Nanobody variants against an Lrp/AsnC family transcriptional regulator

A methionine sat in the middle of this binding site, its flexible, nonpolar side chain reaching from a strand of the target toward the nanobody's CDR3 loop. The target was an Lrp/AsnC family transcriptional regulator, possibly just one domain of it, and next to that strand it presented charged residues on helices.

Here is the target sequence: MRLAYVLINCDIGKETAVLEELRRTQGVVEAHLLYGVYDVIAKVVGSSDEELRTIVVERIRRIPGVRHTLTMPVVE

And here is the starting nanobody: EVQLVESGGGLVQPGGSLRLSCAASGFTFSLYAMSWVRQAPGKGLEWVAVISEDGSLTDYVDSVKGRFTISRDNAKKSLYLQMNSLRAEDTAVYYCARIVIILRYGPRVIFDVRGQGTLVTVSS

In silico complex, binder last:
């Protein structure tokens, strides 16, 4: 069981749409709006680092309105 | 075992350039956002730069913007810092770090430093 937190920047005005889509995304167990440099944070769970990477690359980054992501795996 | 090995430091005159390298092993390098941090003599750690796992997002502390460039090569499991227009205040030991979360007492972001660092001395 591997966890990661993903910081997400969105196109202006797309933050809520991205949030709603994240909550329907397989492997995303939590998602919240932020105030600051990043717009959304998602908690992601997978069985391996490779699965975490697949969730970020193939699912999160494919959501319309997502500009950039930054992944921070949990180590403890 | 997670390893991060820094190299490329040295003695350089003000205005000079250096390129730092970091060789990573023992973890899935392409999953991790990475950072350079530095420690000046008698000071604490200062964040210098960050790069996302695919390289599409970079950011820098204000004092180095326009002079330093962070980059990575995921095929070579390597992180780089190109330092131009070096100044005396850039003198420090430079460390590469993974950007990770620890969960003790709630989620916290930390810079996971593992190496011995590489010394950069900017002096006339």
């Amino acid at each position: 069981m591997r966890l990661a937190y993903v910081l997400i920047n969105c196109d202006i005005g797309k933050e809520t749409a991205v949030l709603e889509e994240l909550r329907r995304t397989q492997g995303v167990v939590e998602a919240h709006l932020l105030y600051g440099v990043y717009d959304v944070i998602a908690k992601v769970v997978g069985s391996s680092d490779e699965e975490l990477r697949t969730i970020v690359v193939e699912r999160i980054r494919r959501i319309p309105g997502v500009r950039h992501t930054l992944t921070m795996p949990v180590v403890e | 075992e997670v390893q991060l090995v820094e190299s490329g430091g040295g003695l350089v005159q003000p205005g000079g350039s250096l390129r730092l390298s970091c060789a990573a092993s023992g973890f899935t390098f392409s999953l991790y956002a990475m950072s350079w941090v530095r420690q000046a003599p008698g000071k604490g750690l200062e964040w210098v730069a960050v790069i996302s796992e695919d390289g599409s997002l970079t950011d820098y502390v204000d004092s180095v913007k326009g002079r330093f460039t962070i980059s990575r090569d995921n095929a070579k499991k390597s992180l780089y810092l190109q330092m131009n227009s070096l100044r005396a205040e850039d003198t420090a030991v430079y460390y590469c770090a993974r950007i990770v979360i620890i969960l003790r007492y709630g989620p916290r972001v930390i810079f996971d430093v593992r190496g011995q660092g590489t010394l950069v001395t900017v002096s006339s």

The structures came from modelling, and every effect on binding was predicted from them rather than measured. I'll number residues sequentially along each chain, without an antibody numbering scheme.

At the start, CDR3 surrounded that methionine, target M72, and paired with the backbone just beyond it. CDR1 lay between target D49 and P73, while CDR2 reached target R61, H68 and L70. Each variant was built from, and compared with, the best design up to that point, which I'll call the parent.

1. We begin in CDR3, with V to L at position 100. Predicted binding was greatly reduced. The valine had rested against target V75, but with leucine the complex could not be modelled reliably. The longer side chain may have been hard to accommodate, though there were no dependable new contacts to confirm that.

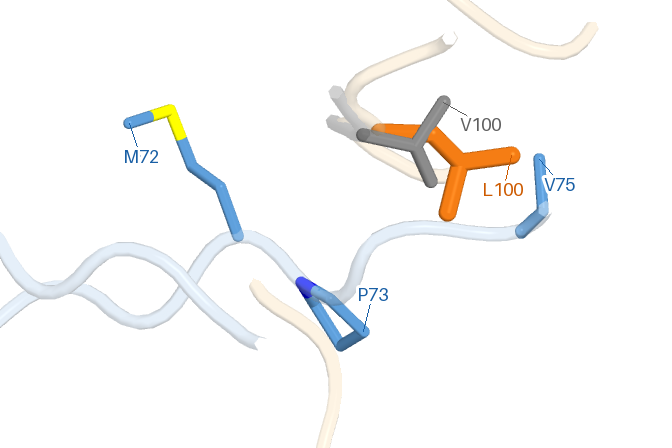
V to L at binder position 100, with the old side chain in gray, the new one in orange and target M72, P73 and V75 in blue. In every panel, a dashed line is a polar contact in that particular model; only those that persist from model to model count as bonds in the text.

2. Next door, I to Y at position 101 was predicted to be very harmful. Like isoleucine, tyrosine touched target Y5, M72 and V74 and kept backbone hydrogen bonds to target P73 and V75. Farther away, however, binder A33 lost its backbone bond to target T71, and CDR2 lost contact with target L70 and Y38. The bulky ring probably shifted how the nanobody sat.

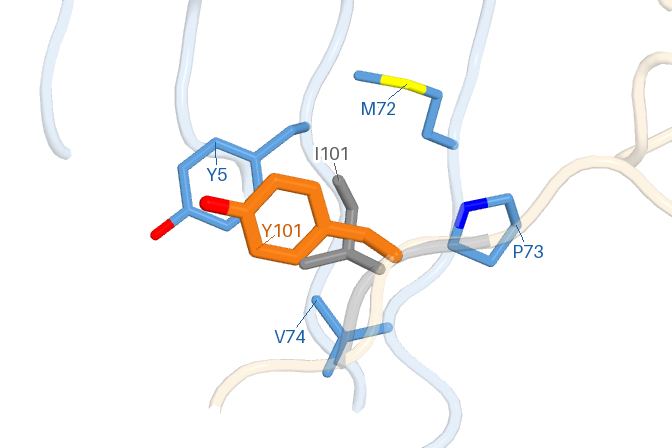
I to Y at binder position 101, among target Y5, M72, P73 and V74.

3. With I to V at position 101, predicted binding was improved, and this variant became the parent. Valine preserved the same packing and backbone bonds, so the contacts alone did not explain the gain. It is one carbon smaller than isoleucine and also suits an extended backbone, which may have made for an easier fit.

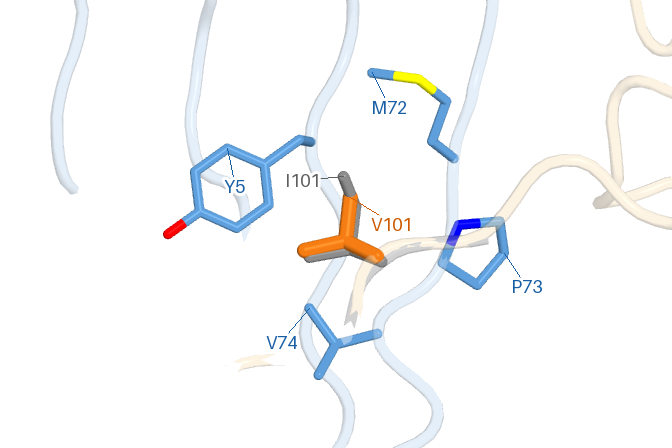
I to V at binder position 101, among target Y5, M72, P73 and V74.

4. This variant combined S to D at position 30, in CDR1, with R to F at position 98, in CDR3. Predicted binding was sharply reduced. The aspartate turned a glancing contact with target R53 into a salt bridge, while the phenylalanine gave up the arginine's faint touch on target V75. Binder Y32 gained contacts, but binder L31 left target P73, and CDR3 lost a backbone bond to target E76 and some packing on target Y5. Neither substitution could be blamed alone.

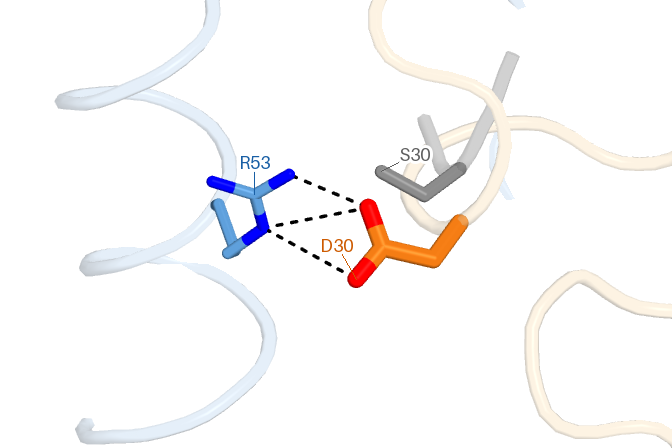
S to D at binder position 30, beside target R53.

5. In CDR1, Y to D at position 32 was predicted to be strongly harmful. The tyrosine had packed against target P73 and hydrogen-bonded to target R2. Aspartate still touched the proline but formed no salt bridge with the arginine, and binder L103 lost its backbone bond to target E76. A small charged group was probably a poor replacement for a ring lying against proline.

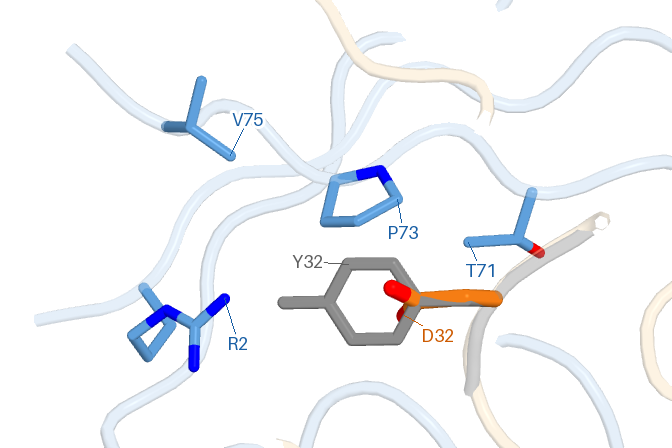
Y to D at binder position 32, with target R2, T71, P73 and V75.

6. Over in CDR2, L to F at position 57 left predicted binding essentially unchanged. Leucine had reached both target Y38 and H68, whereas phenylalanine kept only the histidine, and binder L31 and S52 lost some packing. The interface seemed to tolerate the ring without benefiting, and the parent kept its leucine.

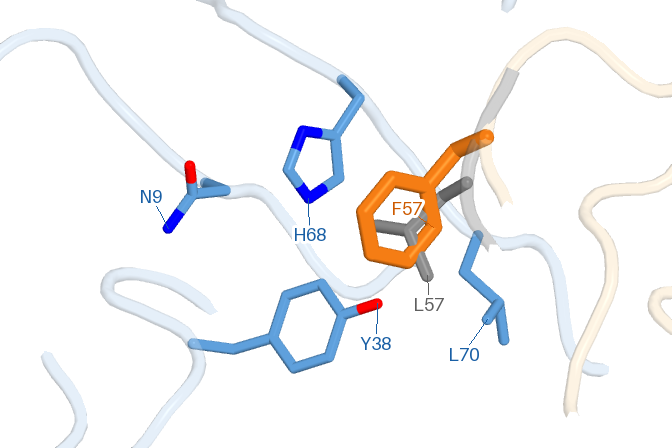
L to F at binder position 57, near target N9, Y38, H68 and L70.

7. Together, S to F at position 52 and L to H at position 103 were predicted to be harmful. In CDR2, the phenylalanine extended the contact from target L70 to H68 and T69. In CDR3, the histidine stayed on target V74 and added a hydrogen bond to target Y5. Yet binder A33 lost both its packing on target L70 and its backbone bond to target T71, which may have outweighed those additions.

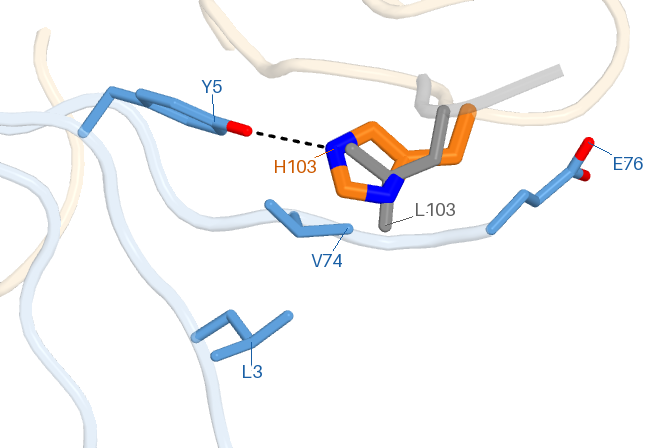
L to H at binder position 103, with target L3, Y5, V74 and E76.

8. The CDR2 substitution E to D at position 53 was predicted to be helpful, and it was carried forward. Both acids formed a salt bridge with target R61 and hydrogen bonds with the side chain and backbone of target T71. Since the partners were identical, we can only infer a reason: the shorter aspartate may have held them with less strain, or given up less flexibility.

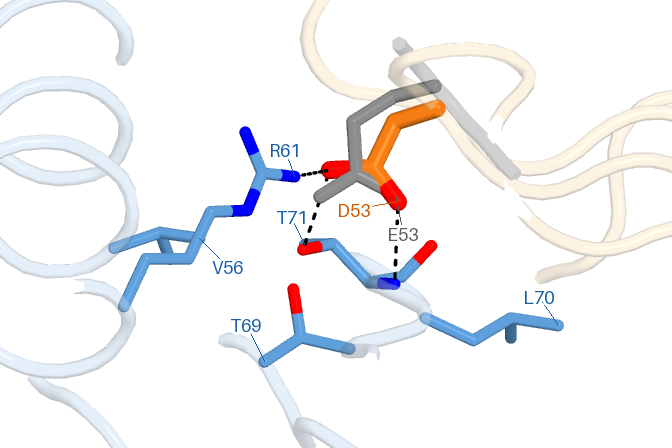
E to D at binder position 53, with target V56, R61, T69, L70 and T71.

9. Back in CDR3, V to A at position 101 came with P to Y at position 107, and predicted binding was reduced. Alanine retained the backbone bonds but no longer reached target M72. Tyrosine kept the proline's contact with target Y5 and added target I41. The cost could have come from uncovering the methionine, from losing proline's stiffening of the loop, or from both.

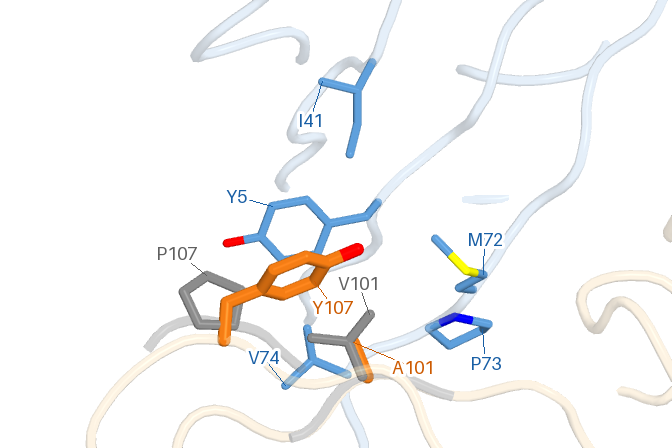
V to A at binder position 101 and P to Y at position 107, with target Y5, I41, M72, P73 and V74.

10. T to H at position 28, in CDR1, was predicted to be harmless, with no clear gain. Threonine had hydrogen-bonded to target D49. Histidine lost that bond but spread across target D49, E50 and R53. Broader packing apparently balanced the missing polar contact, and the parent stayed as it was.

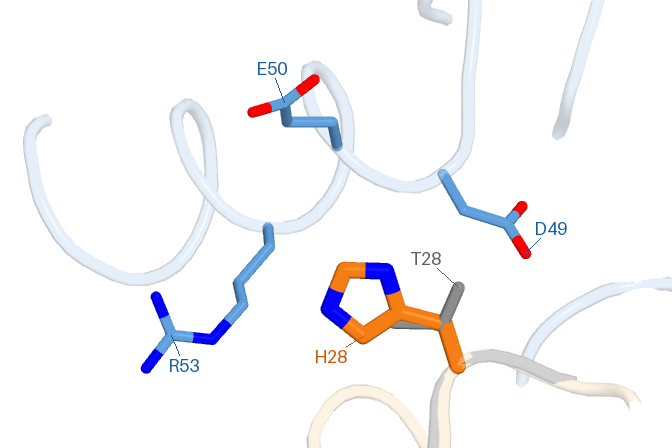
T to H at binder position 28, beside target D49, E50 and R53.

11. After D to R at position 54, predicted binding was reduced. This CDR2 aspartate had formed a salt bridge with target R61. The new arginine still touched that residue, but now two positive charges sat close together. Trading attraction for repulsion was the likely cause.

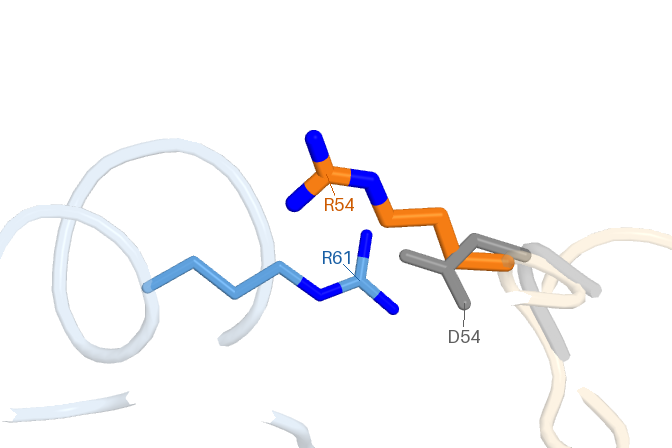
D to R at binder position 54, beside target R61.

12. Pairing D to E at position 53 with L to G at position 103 was predicted to be very harmful. Glutamate kept the bonds to target R61 and T71, while glycine lost the leucine's packing on target V74. The earlier comparison of these acids suggested that glutamate explained part of the drop. A looser CDR3, stripped of a nonpolar side chain, plausibly added to it.

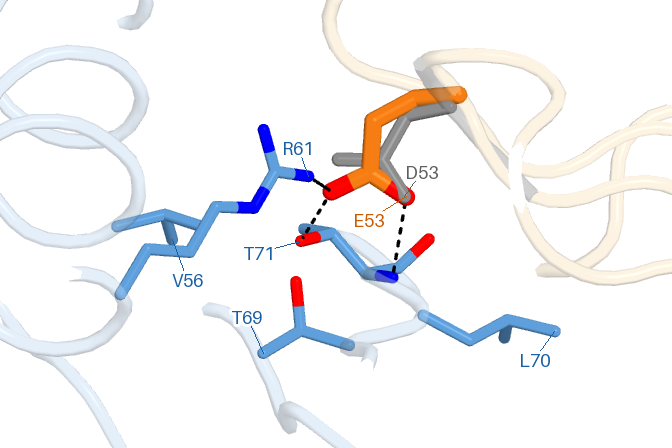
D to E at binder position 53, with target V56, R61, T69, L70 and T71.

13. With T to L at position 28 and I to V at position 99, predicted binding was improved, and both passed into the parent. Leucine exchanged the hydrogen bond to target D49 for packing along target D49, E50 and R53. Valine stayed on target M72, as isoleucine had, and binder Y32 lost its hydrogen bond to target R2. Either substitution might have improved the fit, since neither was tried alone.

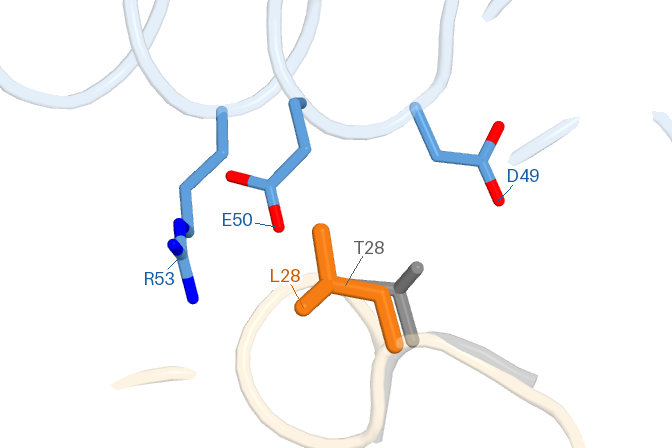
T to L at binder position 28, beside target D49, E50 and R53.

14. Y to F at position 32 left predicted binding about unchanged, and tyrosine was retained. Both rings lay against target P73. In this parent the tyrosine was no longer bonded to target R2, so removing its hydroxyl broke nothing. Taken with the aspartate variant, this suggested that the ring was what mattered.

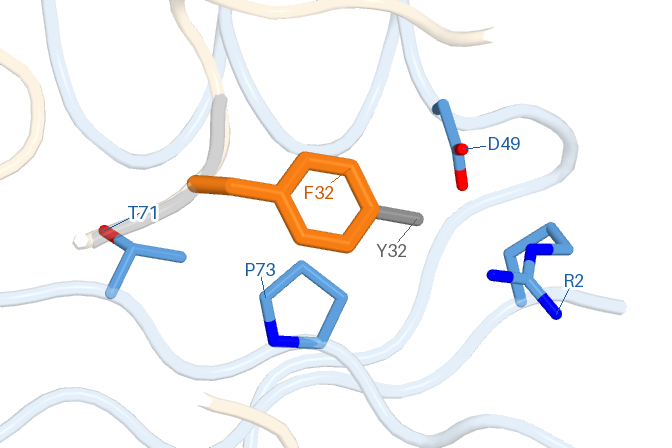
Y to F at binder position 32, with target R2, D49, T71 and P73.

15. L to K at position 28 was predicted to be severely harmful. Lysine touched target D49, E50 and R53 just as leucine had, and binder Y32 regained its bond to target R2, so the contacts offered little explanation. Lysine formed no salt bridge with either acid, and perhaps its charge was partly buried near the target arginine without compensation.

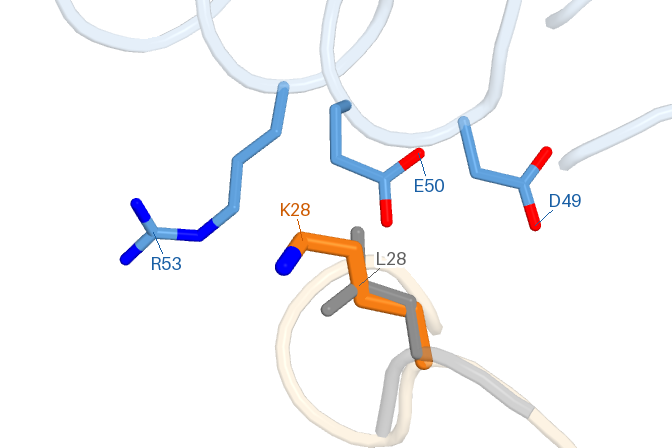
L to K at binder position 28, beside target D49, E50 and R53.

16. Here A to L at position 33 was joined by S to T at position 56, and predicted binding was greatly reduced. In CDR1, leucine touched target L70 and T71 but lost alanine's backbone bond to the latter. In CDR2, threonine lost serine's hydrogen bond to target H68. Binder D53 also lost its hydrogen bonds to target T71, although bonds to target R2 and E76 returned elsewhere. The leucine may have wedged the loops off the strand, but its effect was not isolated.

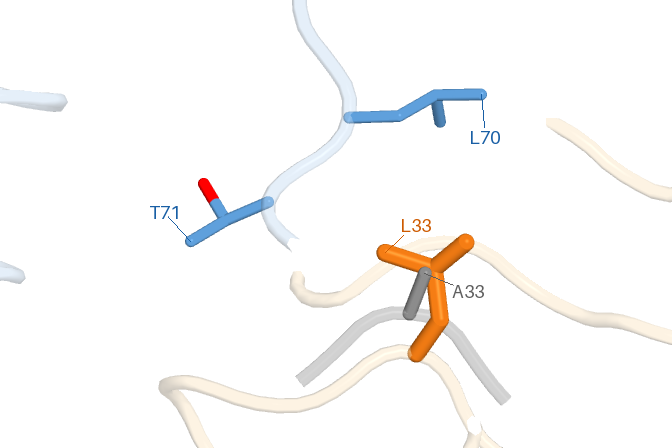
A to L at binder position 33, beside target L70 and T71.

17. When the substitution was L to E at position 28, predicted binding was reduced. Where leucine had lain across target D49, E50 and R53, glutamate only grazed the aspartate. The target's acids probably repelled it. With lysine also disfavored, this position appeared to prefer an uncharged side chain.

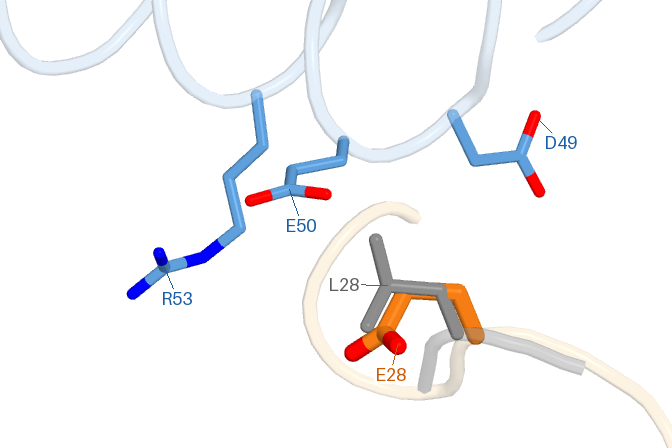
L to E at binder position 28, beside target D49, E50 and R53.

18. D to L at position 53 was predicted to be harmful. Leucine found a nonpolar contact with target V57, but gave up the salt bridge to target R61 and the hydrogen bonds to target T71. Its binder neighbors S52, D54 and S56 lost contacts too, suggesting that the acid had helped hold CDR2 in place.

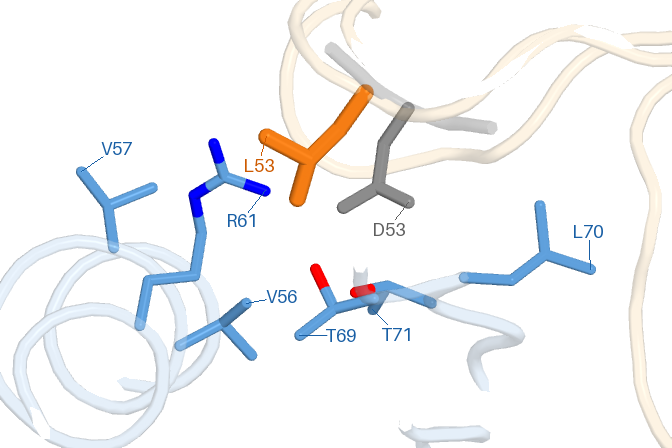
D to L at binder position 53, with target V56, V57, R61, T69, L70 and T71.

The best design overall was variant 13. It carried T to L at position 28, E to D at position 53, I to V at position 99 and I to V at position 101. Its predicted binding was greatly improved over the start, and its interface was modelled with confidence.

Here is its sequence: EVQLVESGGGLVQPGGSLRLSCAASGFLFSLYAMSWVRQAPGKGLEWVAVISDDGSLTDYVDSVKGRFTISRDNAKKSLYLQMNSLRAEDTAVYYCARVVVILRYGPRVIFDVRGQGTLVTVSS

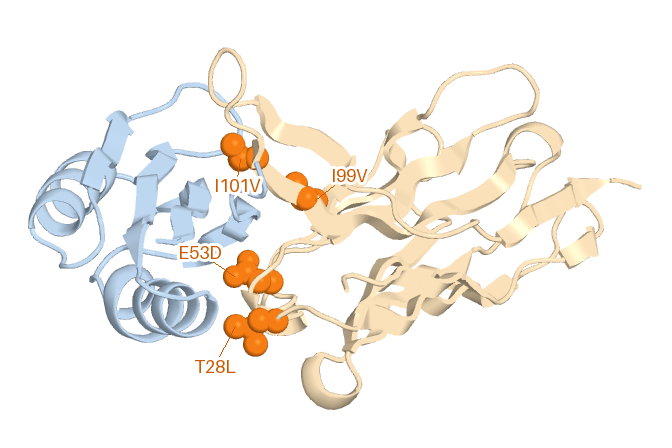
The whole final complex, with the target in pale blue, the binder in pale orange and the side chains that differ from the start as orange spheres.

So what did this target want from a binder? Around target Y5, M72, V74 and V75, the predictions favored compact nonpolar side chains: valines at binder positions 99, 100 and 101, supported by binder L103, P107 and V109. Facing target R61, they favored acids at binder positions 53 and 54, with aspartate preferred at 53, where it also bonded to target T71. In CDR1, they favored an uncharged residue at 28 and an aromatic ring at 32, while binder L31 spanned helix and strand, and binder A33 paired with the target backbone.

The predictions argued against extra bulk at binder positions 100 and 101, either charge at 28, aspartate at 32, and a nonpolar or positive residue in place of the CDR2 acids. Above all, they favored keeping the backbone pairing along the target strand. Every variant that lost the bond between binder position 33 and target T71 had reduced predicted binding, whatever contacts it gained elsewhere.